# Side-chain requirements of a minibinder against a DUF3703 domain-containing protein

The surface covered by the binder on the DUF3703 domain-containing protein from Pseudomonadota consists of a largely hydrophobic helical stretch and the loops that follow it. The binder, a 73-residue miniprotein, laid its first two helices across this surface.

Target sequence: MLNTGLSRIEAFEAAMAEAGQHGAVGDARSAFAALERAHVLGQLDFVPHLRVHWQMLRVGWSAGDWREVIGQVLRIALVPIGHLVGRLPMGNTGGANVSAFKPMAIPPELKRLIEERDR

Starting binder sequence: SEKALKAALALKAVVARQFKKEYDGYEDDLEEAREAGDEDAEEEIEEILDWIDELYKYMPIQFKLLFKALANN

Predicted complex (target, then binder):
């Protein structure tokens, strides 16, 4: 590990860790909220993008939310193709409660982290 | 194996059904936008529909890669 001033990646990993902590105590709602932030922060990177969807699938499975599980199967199938063709629905939160194809507004605090990464 | 093939076909059917569901929903939205004369919504929805079509056309290749990865485990 080395902190190179890349706050987007650090925020992504913090959100993933937060989701894991919530998942461990069975708080699916809080776990998903953290994963939604992780999705926005990690969407541009292939492996982080897949990691978020896999964790959403696991949280949905543990909570017995089969609509979420099926939705995440679709989203996992989309990630490789979306990255290959370079078309990603920017700002999408990643959950089955929103369209897999809908671009969404990025909260200002996350937008700054994404833009700082590009500097 | 036959078990892996059945699982892959079931997965493909689930994904195809979800693609069609999303596509049909946007088609309905497009018709509504056209009836309302909302040209900005019409253009946005048409781009999304084109994107769904493009992604779906690549699905056969993706399922081949997924199946190969599962067979290696």

The helical part of the site includes target residues V73, L74, A77, L78, P80, I81 and V85, while the loops present the charged R87, the polar S99 and the aromatic F101. All structures and outcomes described here were computed, and none was measured experimentally. Each step mutated the running best, initially the starting design, and was compared with it.

## The target loops and the flanks of binder helix 2

The first step, Y26R in binder helix 1, underperformed in silico. The tyrosine had formed a hydrogen bond with target S99, and the arginine variant could not be placed reliably on the target. Arginine can also donate hydrogen bonds, but its flexible, charged side chain was probably a poor substitute for a hydroxyl held on a rigid ring.

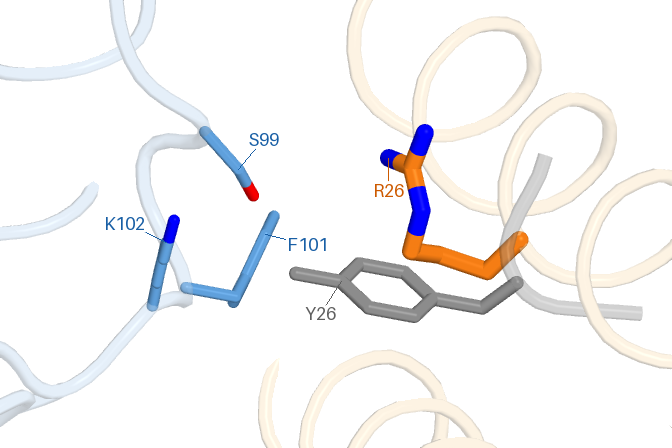
Y26R beside target S99, F101 and K102, with the old side chain in gray, the new one in orange and target residues in blue. Each close-up shows one of several predicted models, with close polar atoms joined by dashes; some don't hold up in repeat predictions, and the text doesn't count them.

I48K, in helix 2, was also expected to hurt. The isoleucine had only grazed target F101, so lost contact hardly explained why the mutant had no dependable pose. The cost may have come from bringing a positive charge toward a loop that carries F101 and K102.

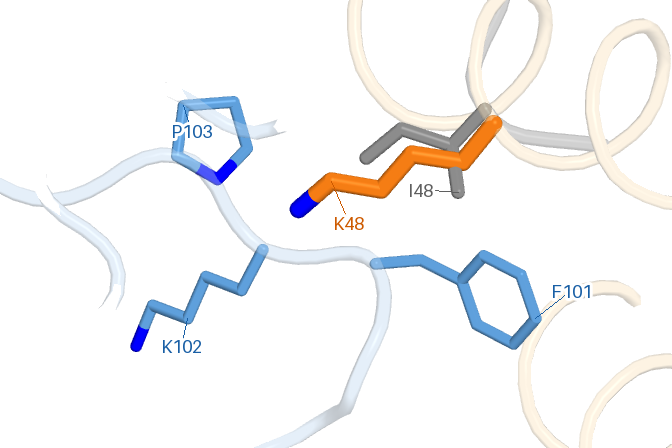
I48K laid onto the earlier design's pose, near target F101, K102 and P103.

Farther along helix 2, Q62F underperformed the running best. The glutamine had rested against target A77, P80 and I81 and made a hydrogen bond to the backbone of A77. Phenylalanine cannot form that bond, and in this sequence context its added hydrophobic surface apparently did not compensate, as the modelled complex became uncertain.

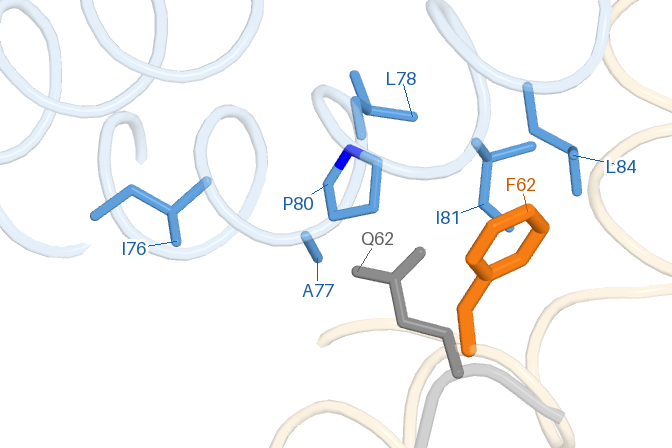
Q62F superimposed on the earlier pose, among target residues including A77, P80 and I81.

The conservative mutation I52L was expected to hurt as well. Binder I52 had packed against target F101, whereas the leucine variant gave no trustworthy arrangement. Because the two side chains are isomers, the result suggested that branching mattered here in addition to hydrophobicity.

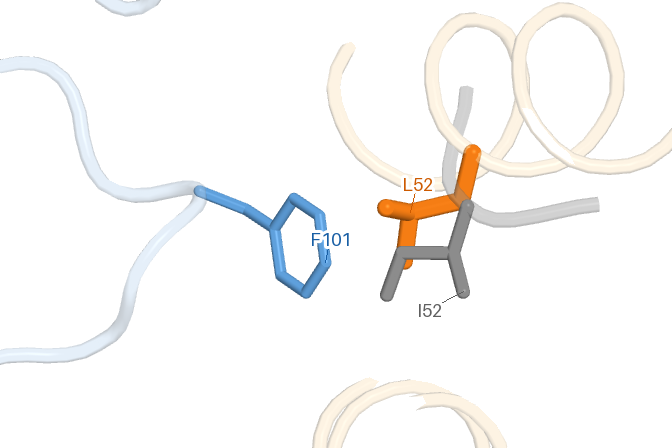
I52L next to target F101.

With E54N, the design underperformed in silico. The binder glutamate had formed a salt bridge with target R87, which a shorter, neutral amide cannot reproduce. Removing that charge pair with nothing to replace it plausibly accounted for the poorly defined complex.

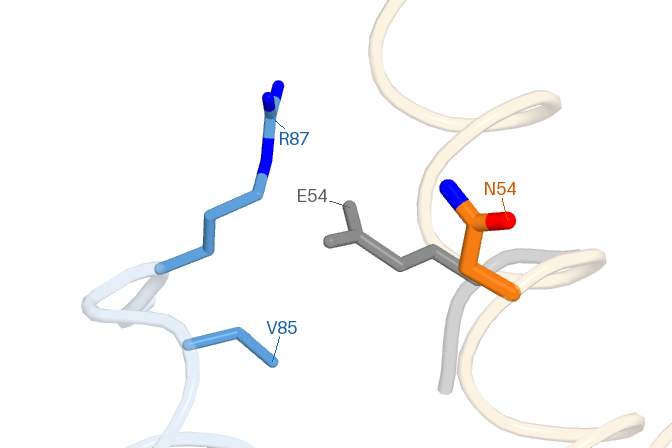
E54N with target V85 and R87.

A tryptophan at the same position, E54W, likewise underperformed. An indole can in principle stack on an arginine or cover a valine, but no credible pose emerged to support either interaction with target R87 or V85. Bulk seemed unable to stand in for the acid.

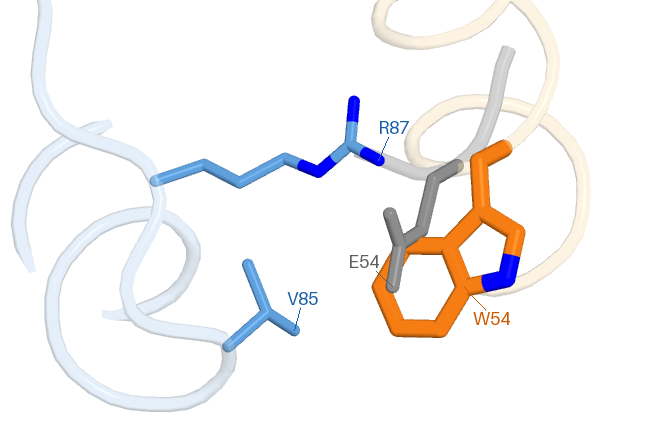
E54W alongside target V85 and R87.

## The contact face of binder helix 1

V15W performed on a par with the running best and was not carried forward. The valine had touched target L74, and the tryptophan extended this contact to A77 and L78. Elsewhere, binder I48 gained packing against target F101, as did binder W51 against I81 and G82. However, binder F19 lost target L74, and binder E22 lost its packing on S99 and its hydrogen bond to the A100 backbone. The gains and losses appeared to cancel.

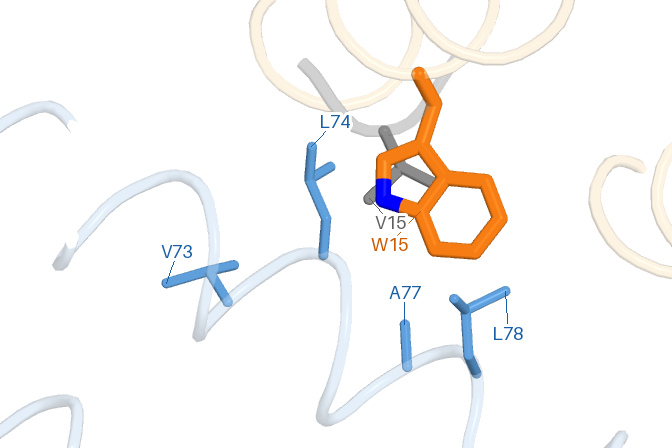
V15W facing target V73, L74, A77 and L78.

The next mutation, E22V, was expected to hurt. Binder E22 had hydrogen-bonded to target S99 and the backbone of A100 while lying against S99 and F101. Valine has neither the reach nor the acceptor atoms for these bonds, a likely reason that the variant found no well-supported position.

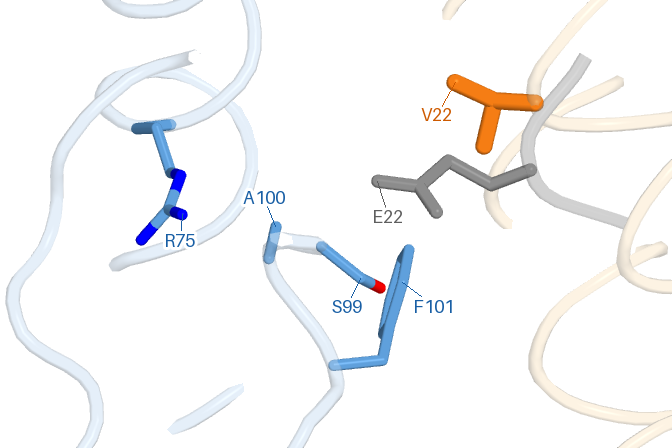
E22V near target R75, S99, A100 and F101.

Q18H underperformed in silico. The binder glutamine had lain against target I70 and L74, a polar group on an aliphatic patch with no hydrogen bond to the target. The histidine variant could not be modelled with confidence, perhaps because a rigid polar ring was still harder to accommodate there.

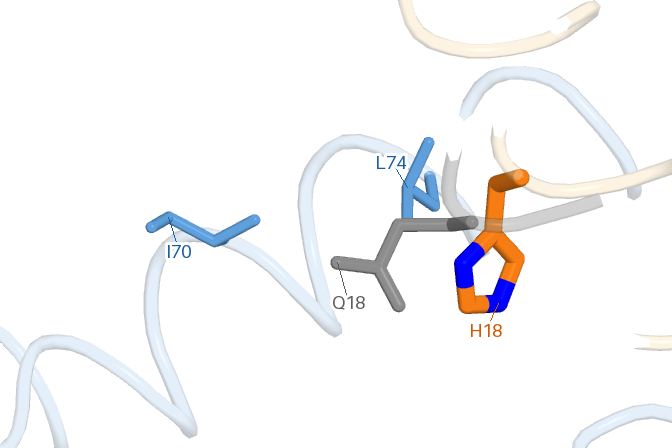
Q18H opposite target I70 and L74.

Q18G outperformed the starting design and became the running best. The glycine gave up target I70 and only brushed L74, but new packing appeared between binder V14 and target V73, binder V15 and target A77, and binder L55 and target V85. Although glycine usually costs helix stability, removing this side chain may have let neighbouring hydrophobic residues settle more closely on the target.

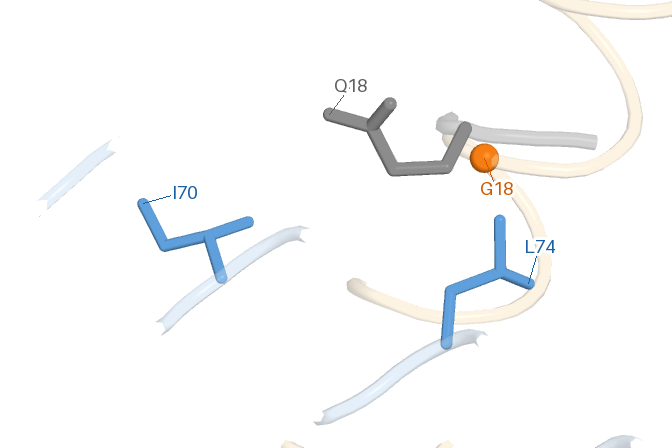
Q18G opposite target I70 and L74.

On the Q18G background, Y26L underperformed by a wide margin. Binder Y26 had been both packing against target S99 and hydrogen-bonding to it, and leucine left the placement of the binder unresolved. Together with the arginine result, this pointed to a need for the tyrosine's combination of ring and hydroxyl.

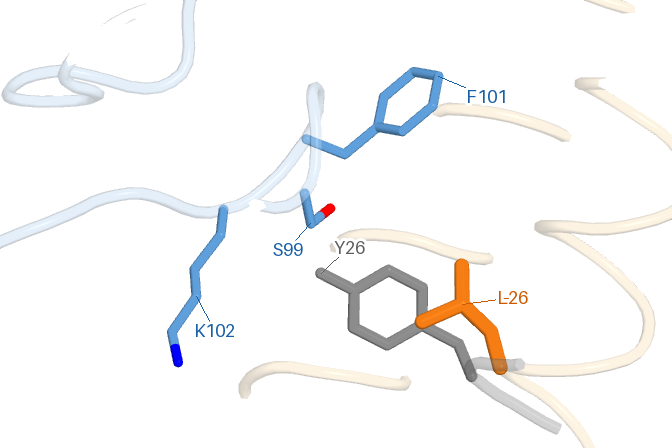
Y26L laid onto the earlier pose, with target S99, F101 and K102.

V14M was expected to hurt. Binder V14 had come to rest on target V73 in the running best, and no reliable complex was obtained with methionine. A longer side chain may have obstructed the close approach of helix 1.

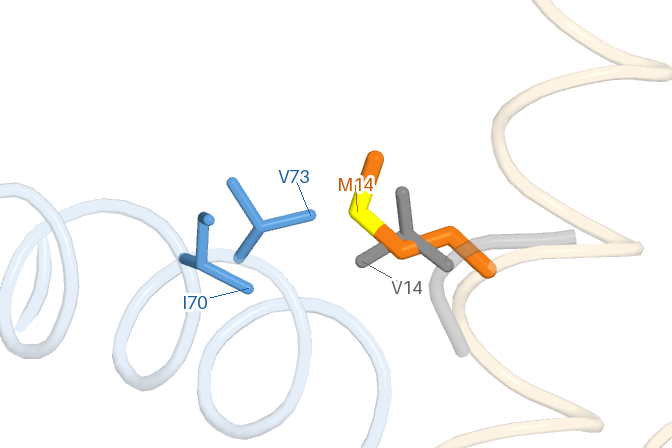
V14M beside target I70 and V73.

## Binder helix 2 and the surface around target R87

E54P underperformed severely in silico. By this step, binder E54 lay against target V85 in addition to pairing with R87. Proline removes the charge and also lacks the backbone amide hydrogen that a helix requires, so distortion of helix 2 probably contributed to the absence of a convincing pose.

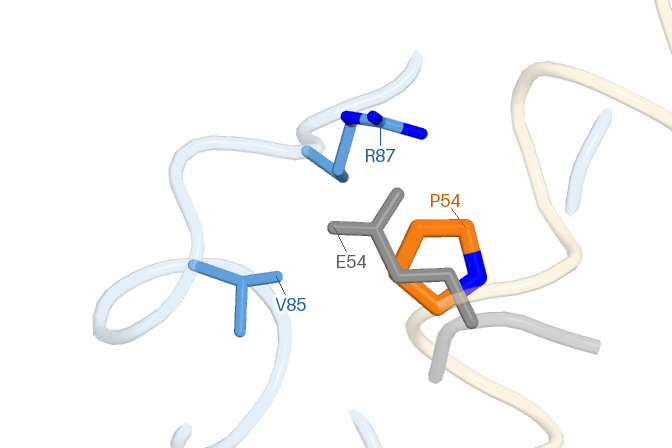
E54P near target V85 and R87.

The combination I52Q/E54D/Y58S was expected to hurt greatly, and its docking was uncertain. It put a polar amide where binder I52 had met target F101, shortened the acid that reached R87, and removed the ring that had covered I81 and V85. Loss of hydrophobic packing was a reasonable explanation, although no single mutation could be blamed.

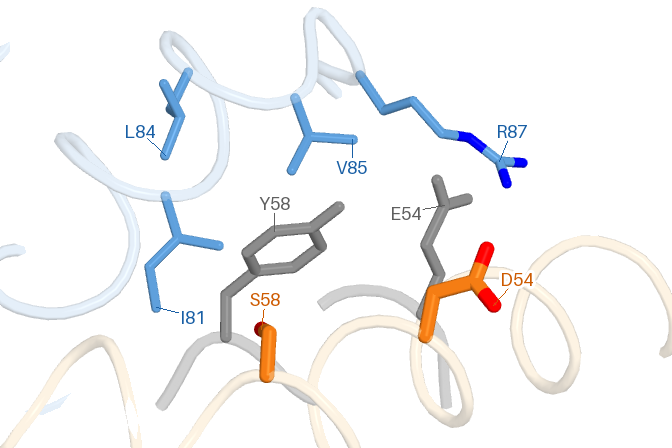
Y58S and E54D superimposed on the earlier pose, with target I81, L84, V85 and R87.

E47D outperformed the running best and was carried forward with Q18G. Binder E47 had made only marginal contact with target R87, whereas the aspartate formed a salt bridge with it, and binder E54 lost its own bridge to that arginine. Since the mutation preserved charge, the benefit was probably geometric, with the shorter side chain holding its carboxylate in a more suitable place.

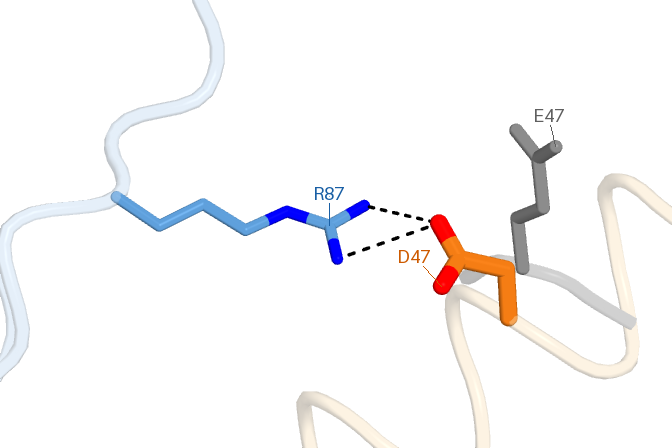
E47D beside target R87.

E22F/E54G/L55V underperformed heavily and yielded no dependable model of the complex. Binder E22, which by then had a salt bridge to target R75 as well as its bonds to S99 and A100, became a nonpolar ring. Glycine replaced a residue that only skimmed V85 but may have loosened helix 2, and valine shortened the side chain that had met I81, V85 and F101. These effects could not be separated, although the result agreed with the earlier sensitivity of position 22.

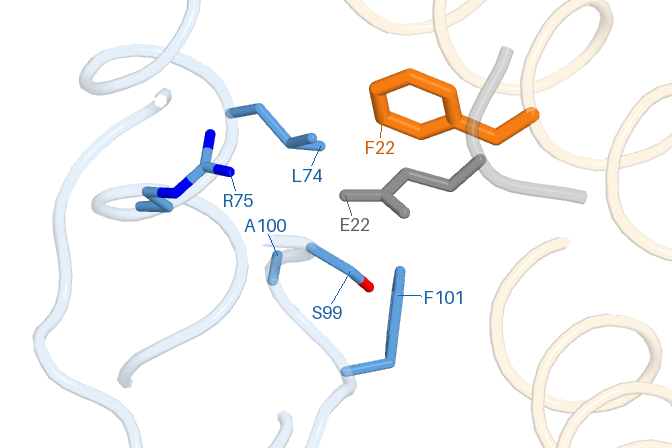
E22F laid onto the earlier pose, near target L74, R75, S99, A100 and F101.

D47N was expected to hurt, so the aspartate stayed. The asparagine scarcely reached target R87, which paired with binder E54 again. Binder E22 also lost its salt bridge to target R75, and binder W51 its packing on F101. As asparagine and aspartate are almost the same size, the comparison suggested that the charge at position 47 mattered.

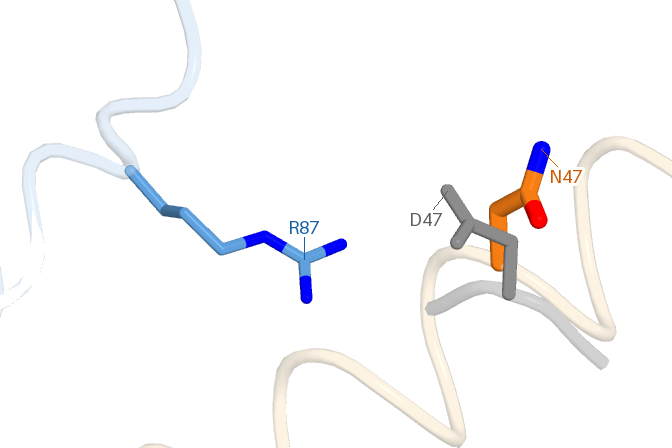
D47N beside target R87.

W51M/L55E/Q62F outperformed the running best in silico and replaced it. Binder M51 kept the tryptophan's contacts with target R87, P89 and F101 but not L88. Binder E55 still lay against I81 and V85, presumably through its methylene groups, but no longer against F101. Binder F62 covered P80 and I81 without the glutamine's hydrogen bond to A77.

The surrounding interface also shifted. Binder L11 moved from target V73 to A77, D47 added a backbone hydrogen bond to target R87, and I48 met target P103, while binder V14 and V15 lost V73 and A77, respectively. These exchanges did not clearly explain the gain, and none of the mutations could be credited individually. Q62F had underperformed alone in the starting design, so its effect may have depended on context or been outweighed here.

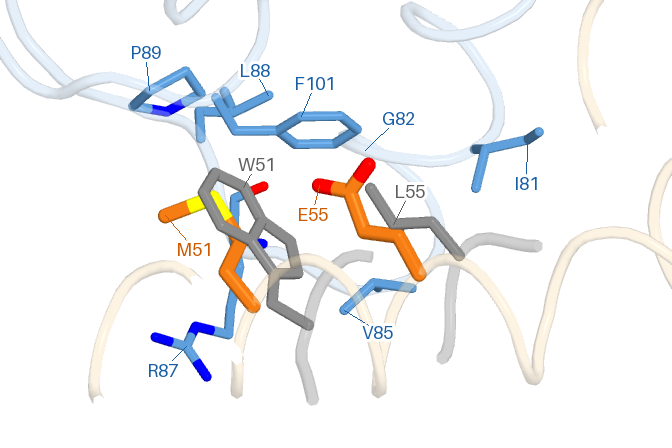
L55E and W51M among target residues including I81, V85, R87, P89 and F101.

F19D/D50P/E55D underperformed the running best by a large margin, leaving no reliable pose. It placed a charge where binder F19 had packed against target L78 and F101, exchanged the salt bridge between binder D50 and target R87 for a proline within helix 2, and shortened the side chain lying on I81 and V85. Any of these could have been damaging.

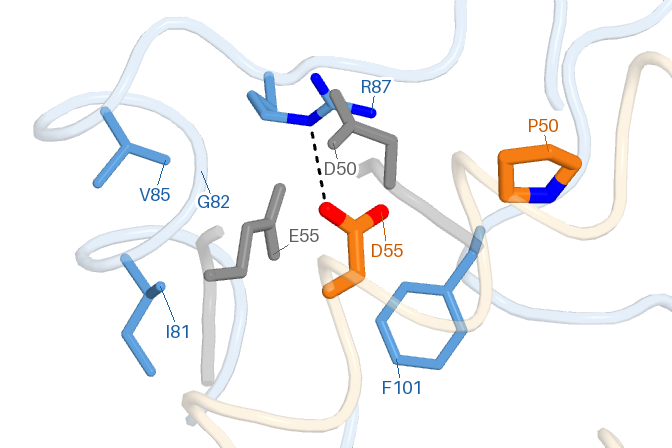
E55D and D50P with target I81, G82, V85, R87 and F101.

## The interface as a whole

The best design overall carried Q18G/E47D/W51M/L55E/Q62F. It far outperformed the starting design in silico, and its interface was predicted with confidence.

Final binder sequence: SEKALKAALALKAVVARGFKKEYDGYEDDLEEAREAGDEDAEEEIEDILDMIDEEYKYMPIFFKLLFKALANN

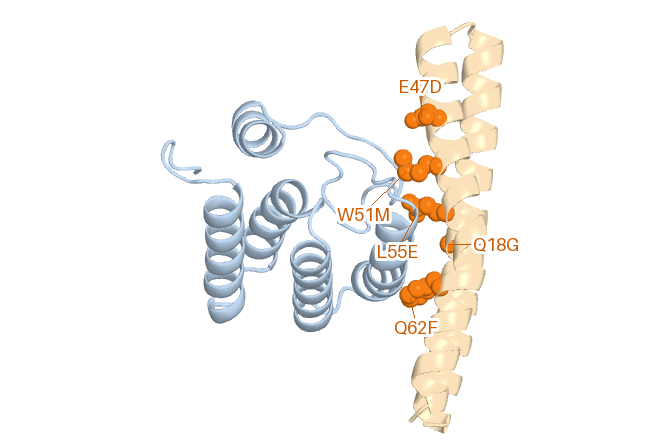
The whole final complex, with the target in pale blue, the binder in pale orange and the side chains that differ from the start as orange spheres.

The predictions favored a binder that covered the target's helical stretch with mostly nonpolar side chains. In the final model, binder L11, V15 and F19 met target A77, L74 and L78, while binder Y58, M59 and F62 lay over the patch formed by P80, I81, L84 and V85. Target F101 was enclosed by binder F19, E22, M51 and I52, with isoleucine preferred to leucine at position 52. M51, E55 and F62 were supported only as a set. On helix 1, glycine was favored at position 18 and valine over methionine at 14, whereas position 15 accepted a large ring without benefit.

The target's loops called for polar partners. The favored design kept a glutamate at binder position 22 and a tyrosine at 26 for hydrogen bonds around target S99, and it presented D47, D50 and E54 as salt-bridge partners for target R87, with aspartate preferred to glutamate or asparagine at 47. The predictions argued against neutralizing the acids at positions 22, 47 or 54, introducing a positive charge at 26 or 48, and placing proline in helix 2. They also disfavored the combinations that put polar side chains in place of F19, I52 or Y58.